Target, UPF0102 protein DXB54_11040 from Eubacteriales (the sequence may be one domain of it): MDNKRTIGREKEQIAAEYLCGKGYEILERNFNCRLGEIDIIAREKESNTLVFCEVKYRSSLHYGDPLEAVTPEKIRHICRAAGYYYTYKCGGKQQPCRFDCIAVYGDGSIRHVKDAFGYR
Binder, a nanobody (VHH) of 121 residues, as it stood at the start: QVQLVESGGRLVQTGGSLRLSCAASGDTSSVDIMGWFRQAPGKEREFVAAIFVDDGSAYYADSVAGRFTISRDNAKNTVALQMNSLKPEDTAIYYCAALGFGMGMSNSKYWGQGTQVTVSS

Co-folded model of the target and the binder:
Amino acid sequence: MDNKRTIGREKEQIAAEYLCGKGYEILERNFNCRLGEIDIIAREKESNTLVFCEVKYRSSLHYGDPLEAVTPEKIRHICRAAGYYYTYKCGGKQQPCRFDCIAVYGDGSIRHVKDAFGYR
Amino acid sequence: QVQLVESGGRLVQTGGSLRLSCAASGDTSSVDIMGWFRQAPGKEREFVAAIFVDDGSAYYADSVAGRFTISRDNAKNTVALQMNSLKPEDTAIYYCAALGFGMGMSNSKYWGQGTQVTVSS
């Protein structure tokens, strides 16, 4: 359990640093509510897009499609938490929204899939 | 296009109850969340309550939890807000909202005209 949490913190820090370097502003990390949780909530500054990110850790030996590990149930919980965040924390202000997946690999490389899934 | 028409706002006494209604029409296929927001004079619009269209689960702002109840009538495509134990701080224009999370084409939200709720001491 502690080892899993340590790995999770490192992958999310790596993903957050990647996003900052790509012109995103980090708004939340480890956002939690009763409806679900979101690893990173960010703003893509150029487009003013609110981005809900799922961050995955993949070892180099399991190199594959980042989307393979996101189950339908996980997607639903992310979407519920995003709805809560958008309405309650953002006041429902008109802005584009997007769901991304970021895979962090054991060798430190990153695969960032924009629009990885839609609201469901 | 989604059209929203609110009704039911009026003057009520502190401690009283009031039921707001919102009728949605048009193309609602892209709507994921329906809800209520409110705006008091000189303040930004704030979240009150929302309901997920697909399963009817609801959530509330902390300031109204336990006092307000949002519900949806799927057959009539309406959303209601039952407001109990009203306080002067609840005085505001209440807006019905229909919100969608789209990848591109359906990332929009719709507002009604608003209905005035005034809670007197």

Numbering runs sequentially along each chain as shown, so the nanobody numbers are not Kabat or IMGT. Every structure and every outcome below came out of a structure prediction model; nothing here was measured, and whether any of these designs really binds is unknown.

The site on the target combines a helix, with R80, G83, Y84, Y86, T87 and Y88, a strand residue, C97, and loops that bring in L35, G91, G92 and the D115 to Y119 stretch. It is rich in aromatic rings, with a basic spot at R80 and an acidic one at D115.

In the starting model, all three CDRs and part of the framework touched it. From CDR1, D32 lay against target Y119 and I33 against G83 and T87. In CDR2, F52 covered L35, R80 and Y119, while D54 and D55 both formed salt bridges with R80. Y59 sat against L35, Y84 and T87, and its side chain hydrogen-bonded to T87 and to the backbone of G83. Framework residues F37, F47, A61 and D62 lined the T87/Y88 and G91/G92 edge. In CDR3, L99 rested on Y86, F101 filled a largely nonpolar area around Y86, C97 and Y119, and M103 lay over D115, F117 and G118.

Each step below was made on the best design so far, which I'll call the template.

Step one was L99I + M103R, both in CDR3. The modelled interaction got stronger, so this pair became the new template. I99 kept the contact with target Y86 that L99 had made. M103 had lain over D115, F117 and G118; R103 stayed on F117 and G118. A backbone hydrogen bond from A58 to target R34 also appeared, while I33 and Y59 lost their packing against T87. A plausible reason for the gain is that a positive charge suits the neighbourhood of acidic D115 better than methionine does, but the two replacements were not separated.

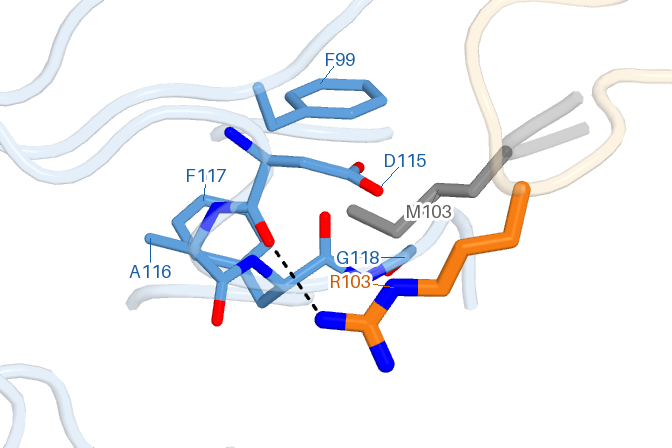
Close-up of M103R near target residues D115, F117 and G118, with the old side chain in gray, the new one in orange and the target's residues in blue. Here and below, any dashes link polar atoms that lie close in one sampled model; the text follows the consensus of the predictions, so the two can differ.

Next came F52Y + Y59T in CDR2. The calculation strongly disfavored this pair, and the template stayed as it was. Before the change, F52 covered target L35 and R80, and Y59 packed against L35 and Y84 while hydrogen-bonding to T87 and the backbone of G83. Afterwards the model could not place either new side chain with confidence. Threonine is much smaller than tyrosine and has no ring, so lost packing at 59 is a likely contributor, though the share due to F52Y can't be told.

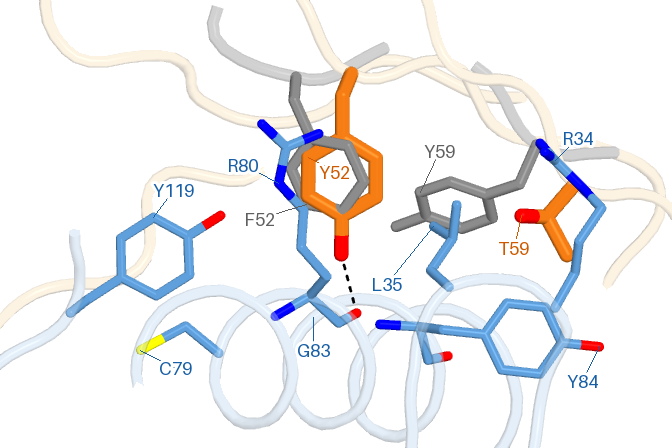
Close-up of F52Y and Y59T near target residues L35, R80, G83 and Y84.

The third step paired D32G in CDR1 with R103M in CDR3, the latter restoring the starting residue. It was expected to reduce affinity, and the template was kept. D32 had rested on target Y119, and R103 on F117 and G118; neither G32 nor M103 held a lasting contact. N107 picked up some packing on Y86, evidently not enough to compensate. Glycine has no side chain to offer Y119, and methionine has no charge to offer the D115 region, so either could have contributed.

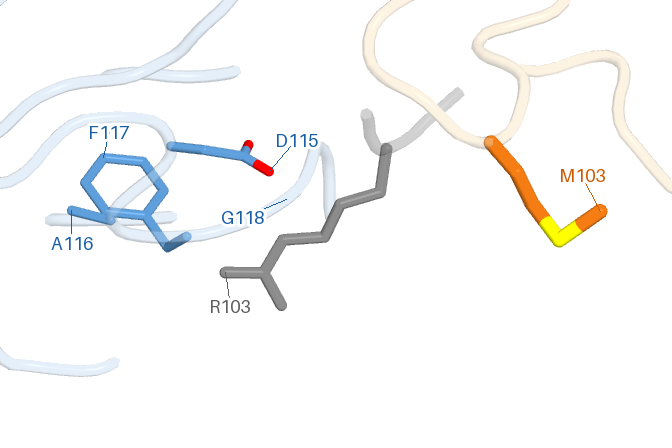
Close-up of R103M near target residues D115, F117 and G118.

I33V + R103Q followed, again touching CDR1 and CDR3. The modelled interaction got weaker, and the template did not change. I33 had sat against target G83; the shorter V33 only grazed T87 and Y119. Q103 still reached the acidic loop, lying on D115 and G118, and F37 gained contact with G92. Glutamine is polar but neutral, so the missing positive charge may matter here, with the smaller side chain at 33 as the other candidate.

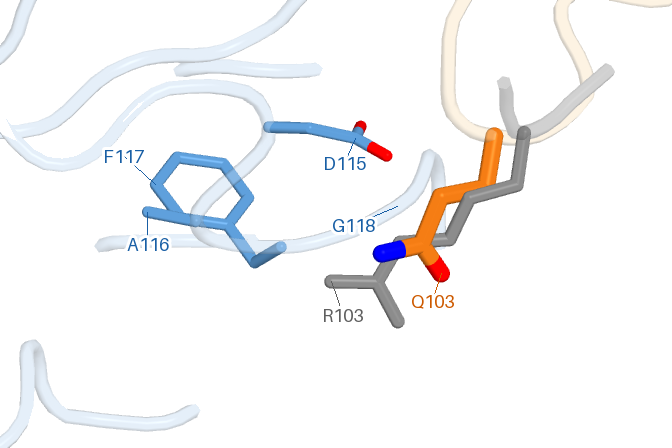
Close-up of R103Q near target residues D115, F117 and G118.

Then F101Y + S108T, two CDR3 replacements that each keep the general character of the side chain. The outcome was a large predicted loss, and the template stayed. Oddly, Y101 kept the contacts F101 had with target Y86, C97 and Y119 and added G83. S108 had only brushed Q94, and T108 had no stable contact. M105 even gained a backbone-to-backbone hydrogen bond with C97. The contacts therefore don't explain the drop; an extra hydroxyl in a mostly nonpolar spot is one possible cause, no more than that.

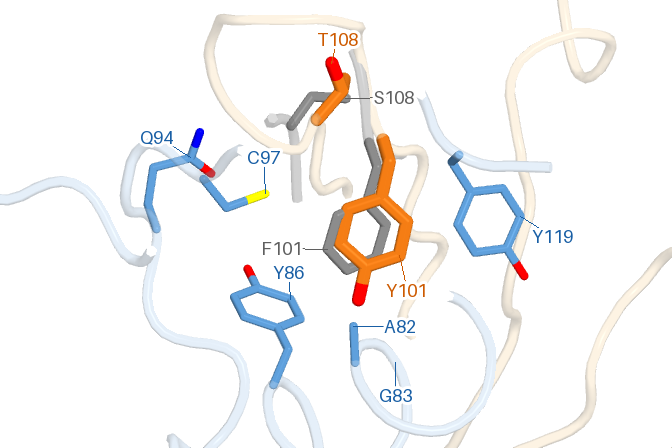
Close-up of F101Y and S108T near target residues G83, Y86, Q94, C97 and Y119.

M105Y was tried alone, at the CDR3 position where methionine lay against target R98. By the calculation it made practically no difference, so the template was left alone. Y105 made many more contacts: hydrogen bonds to E44 and R98, and packing on S47, T49 and P96. R103 also reached D115, and G104 formed a backbone hydrogen bond to it. Why so much new contact brought no predicted gain isn't visible in the model, and it is a good reminder that counting contacts is not the same as estimating affinity.

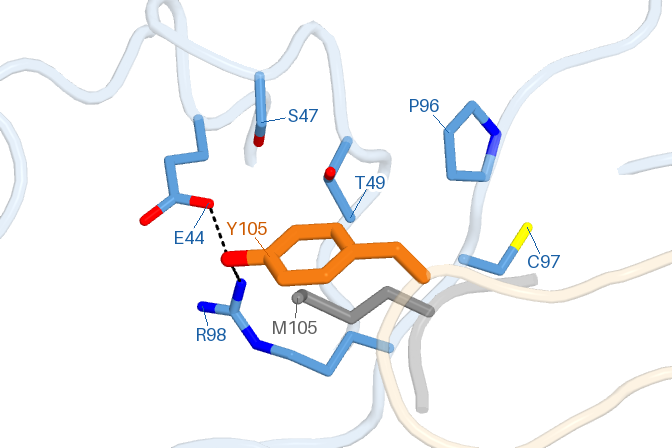
Close-up of M105Y near target residues E44, S47, T49, P96 and R98.

I33N + D55I moved back to CDR1 and CDR2. This combination was disfavored by the calculation, and the template carried on unchanged. I33 had packed on target G83, whereas N33 made only slight contact with T87. D55 had formed salt bridges with R76 and R80; I55 still lay against R80 but could no longer pair with its charge. Y59 also lost its hydrogen bond to the backbone of G83. Swapping an acid for a greasy side chain beside two arginines is a reasonable explanation, although N33 may share the blame.

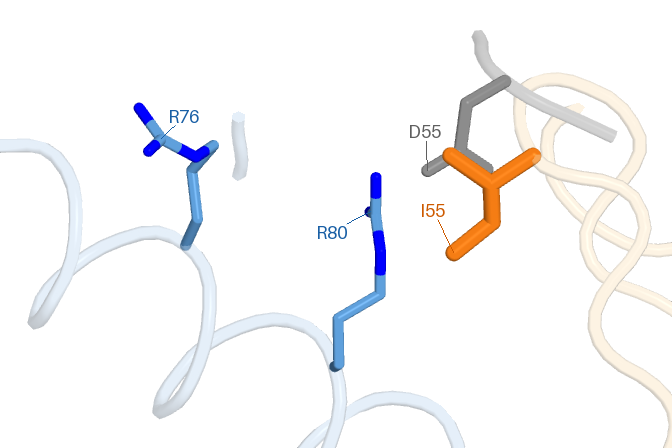
Close-up of D55I near target residues R76 and R80.

F101L was a single replacement in the middle of CDR3. Its predicted effect was about neutral, and the template was retained. L101 touched the same three target residues as F101 had, namely Y86, C97 and Y119. I33 gained packing on T87, R103 on D115, and M105 on P96. Leucine is also bulky and nonpolar, which probably explains why it was tolerated: this spot seems to need a greasy side chain more than an aromatic one.

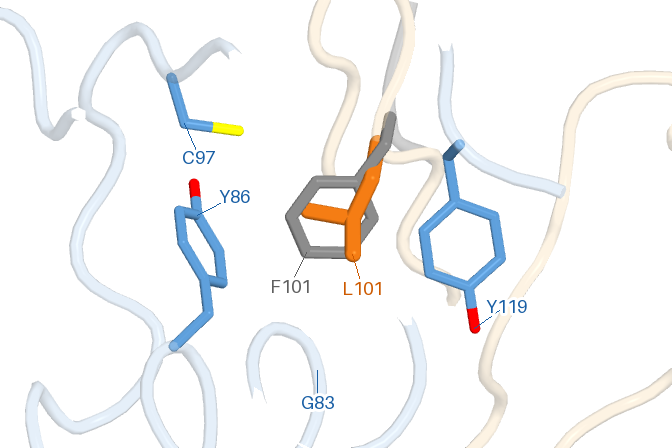
Close-up of F101L near target residues Y86, C97 and Y119.

D32M + N107V came next, one in CDR1 and one in CDR3. The pair was expected to reduce affinity, so the template held. M32 still packed on target Y119, as D32 had. At 107 the change was greater: the asparagine side chain had hydrogen-bonded to Y86, Q94 and the backbone of Q95, while V107 packed on Y86 and C97 and kept only the hydrogen bond from its own backbone to Q94. Valine's side chain cannot hydrogen-bond, which likely hurt, though the loss of the charge at 32 can't be excluded.

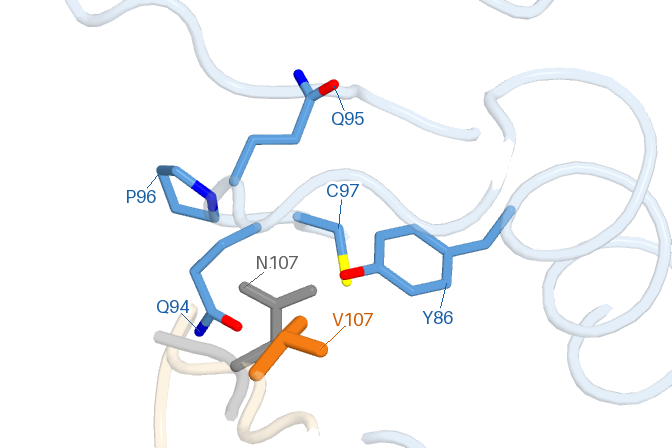
Close-up of N107V near target residues Y86, Q94, Q95 and C97.

M105G returned to position 105, this time removing the side chain altogether. The calculation favored it, and it joined the template. The packing of M105 on target R98 disappeared, and G105 formed a backbone-to-backbone hydrogen bond with C97 instead. Nearby, G104 made a backbone hydrogen bond to D115, and N107 gained packing on P96 plus a side-chain hydrogen bond to the backbone of C97. As this was a single replacement, the predicted gain belongs to it. Having no side chain, glycine may simply let the loop settle closer to the target.

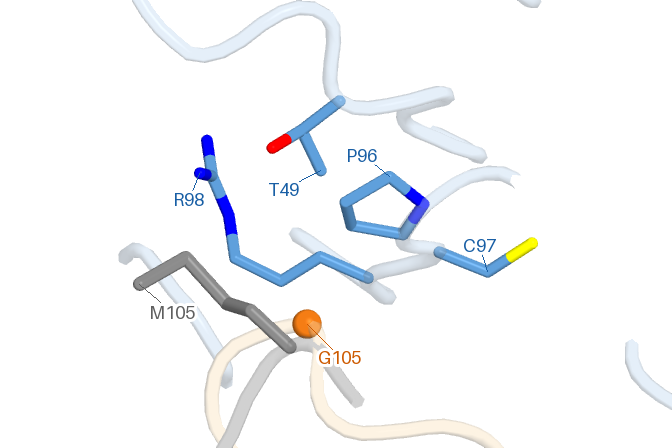
Close-up of M105G near target residues P96, C97 and R98.

G102F + N107T was the following step, both in CDR3. The modelled interaction became weaker, and the template was kept. F102 made no more of target C97 than G102 had, just a marginal touch. T107 kept a side-chain hydrogen bond to Y86 and the backbone one to Q94, but lost those to the backbones of Q95 and C97, along with the packing on P96. A large ring that finds nothing to cover is a plausible burden, yet the lost hydrogen bonds at 107 could equally account for the result.

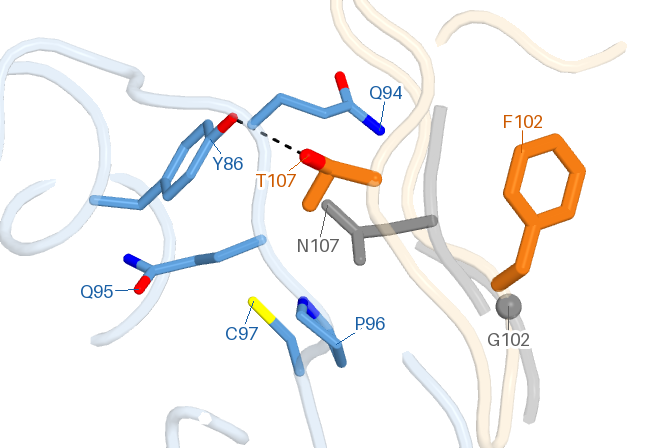
Close-up of G102F and N107T near target residues Y86, Q94, Q95, P96 and C97.

I33R + D55L changed CDR1 and CDR2 together. The calculation disfavored it heavily, and the template stayed put. I33 had packed on target G83 and D55 had formed salt bridges with R76 and R80; the model gave no trustworthy position for R33 or L55. Together these replacements add a positive charge and remove a negative one on a binder that faces target arginines, so charge repulsion is a fair inference.

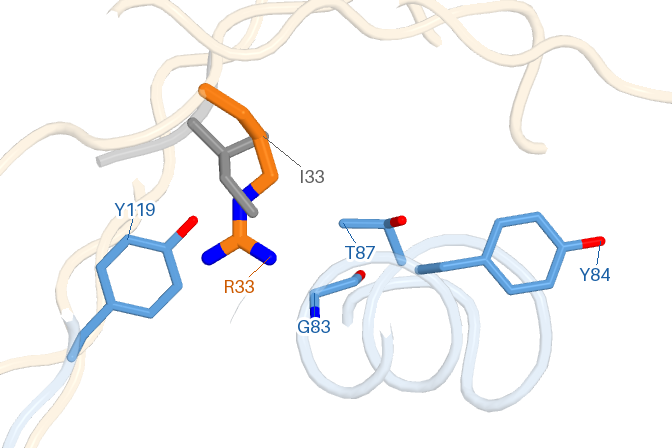
Close-up of I33R near target residues G83, Y84, T87 and Y119.

N107T + K109T brought threonine back to 107, now with a second threonine two residues along. This time the modelled interaction got stronger, and the pair entered the template. T107 packed on target Y86 and kept hydrogen bonds to the backbones of Q95 and C97, plus its own backbone bond to Q94. K109 had lain against Y86, G92 and K93 and hydrogen-bonded to the backbone of G92; T109 hydrogen-bonded to Y86 and Q94 instead. Removing a lysine from beside target K93 takes away a like-charge clash, which may have helped, but the pair was not split.

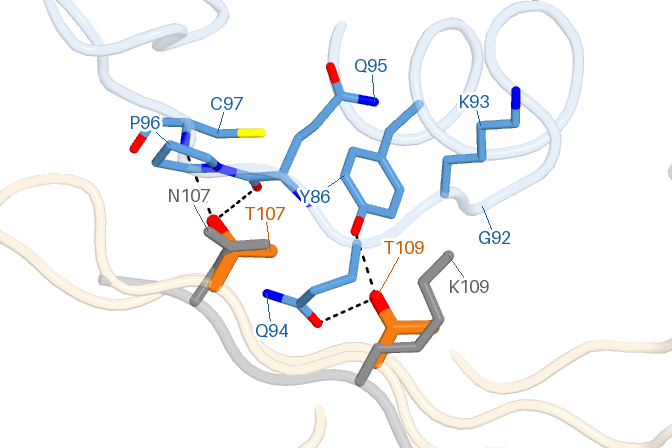
Close-up of N107T and K109T near target residues Y86, G92, K93, Q94, Q95 and C97.

A58T was a single replacement in CDR2. The prediction barely moved, and the template remained. The only contact here was a hydrogen bond from the binder's backbone to target R34, and T58 made the same one. Since that bond doesn't use the side chain, a neutral result makes sense.

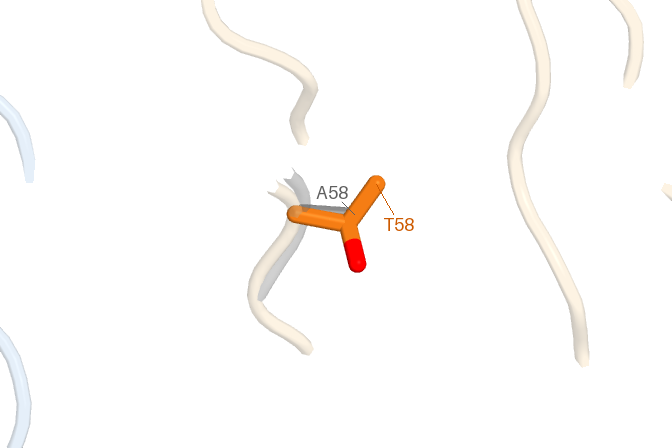
Close-up of A58T, where no target residue is close enough to be drawn.

I99G + G105W changed two CDR3 positions in opposite directions, one losing its side chain and the other gaining a very large one. A severe loss of affinity was predicted, and the template was retained. I99 had packed on target Y86, and G105 had lightly met P96 and C97; neither G99 nor W105 could be placed reliably. Lost nonpolar contact at 99 and excess bulk at 105 are both credible causes, and they can't be told apart.

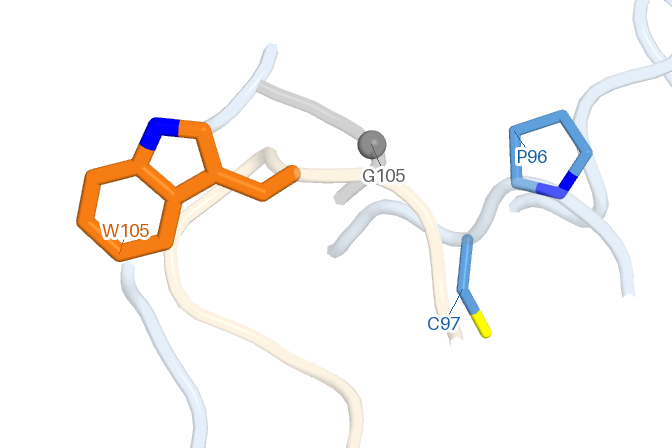
Close-up of G105W near target residues P96 and C97.

F101L + R103K put leucine at 101 again, together with a change of one basic residue for another at 103. The calculation saw no real difference, and the template was not replaced. L101 kept target Y86 and Y119 but not C97. R103 had by now a salt bridge with D115, a hydrogen bond to that residue's backbone, and packing on F117 and G118; K103 held no stable contact. T109 gained a hydrogen bond to the backbone of G92. Lysine keeps the positive charge, which may be why the prediction held up despite the missing contacts.

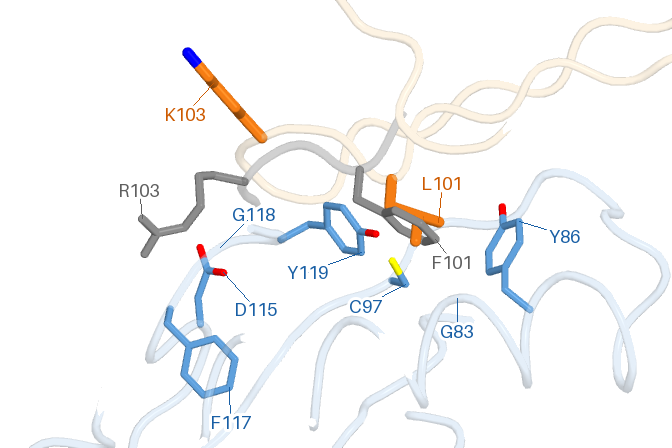
Close-up of F101L and R103K near target residues Y86, C97, D115, F117, G118 and Y119.

So the overall best is the template that came out of N107T + K109T. It carries L99I, M103R, M105G, N107T and K109T, all in CDR3, and its modelled interaction is far stronger than that of the starting design.

Final design: QVQLVESGGRLVQTGGSLRLSCAASGDTSSVDIMGWFRQAPGKEREFVAAIFVDDGSAYYADSVAGRFTISRDNAKNTVALQMNSLKPEDTAIYYCAAIGFGRGGSTSTYWGQGTQVTVSS

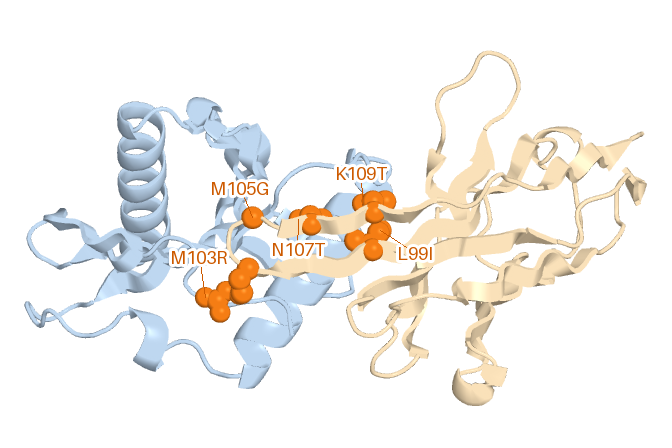
The whole final complex, with the target in pale blue, the binder in pale orange and the side chains that differ from the start as orange spheres.

What does this target want, going by the predictions? Around R80 they favor acid: D54 and D55 both pair with it, and both steps that replaced D55 with a greasy residue lost, though always alongside a change at I33. Position 33 itself seems to want a nonpolar side chain of isoleucine's size, since valine, asparagine and arginine all appeared in losing pairs. F52 and Y59 are best left as they are, as the one step that altered them failed badly. D32 is less certain, because both of its replacements had company.

In CDR3, position 101 wants a bulky nonpolar side chain. Leucine did as well as phenylalanine, while tyrosine came with a large loss that the contacts don't explain. Position 103, facing D115, favors a positive charge: arginine first, lysine apparently acceptable, methionine and glutamine in losing pairs. Position 99 suits a branched nonpolar residue against Y86. Position 105 is the clearest case, with glycine favored over methionine on its own, tyrosine no better than methionine, and tryptophan part of a severe failure. At 107 and 109, small polar residues that can hydrogen-bond around Y86, Q94 and the neighbouring backbone look best, with the caveat that threonine at 107 lost beside G102F and won beside K109T. Avoid greasy or basic replacements near the target's arginines, and avoid bulk at 102 and 105 unless a single replacement shows it is tolerated.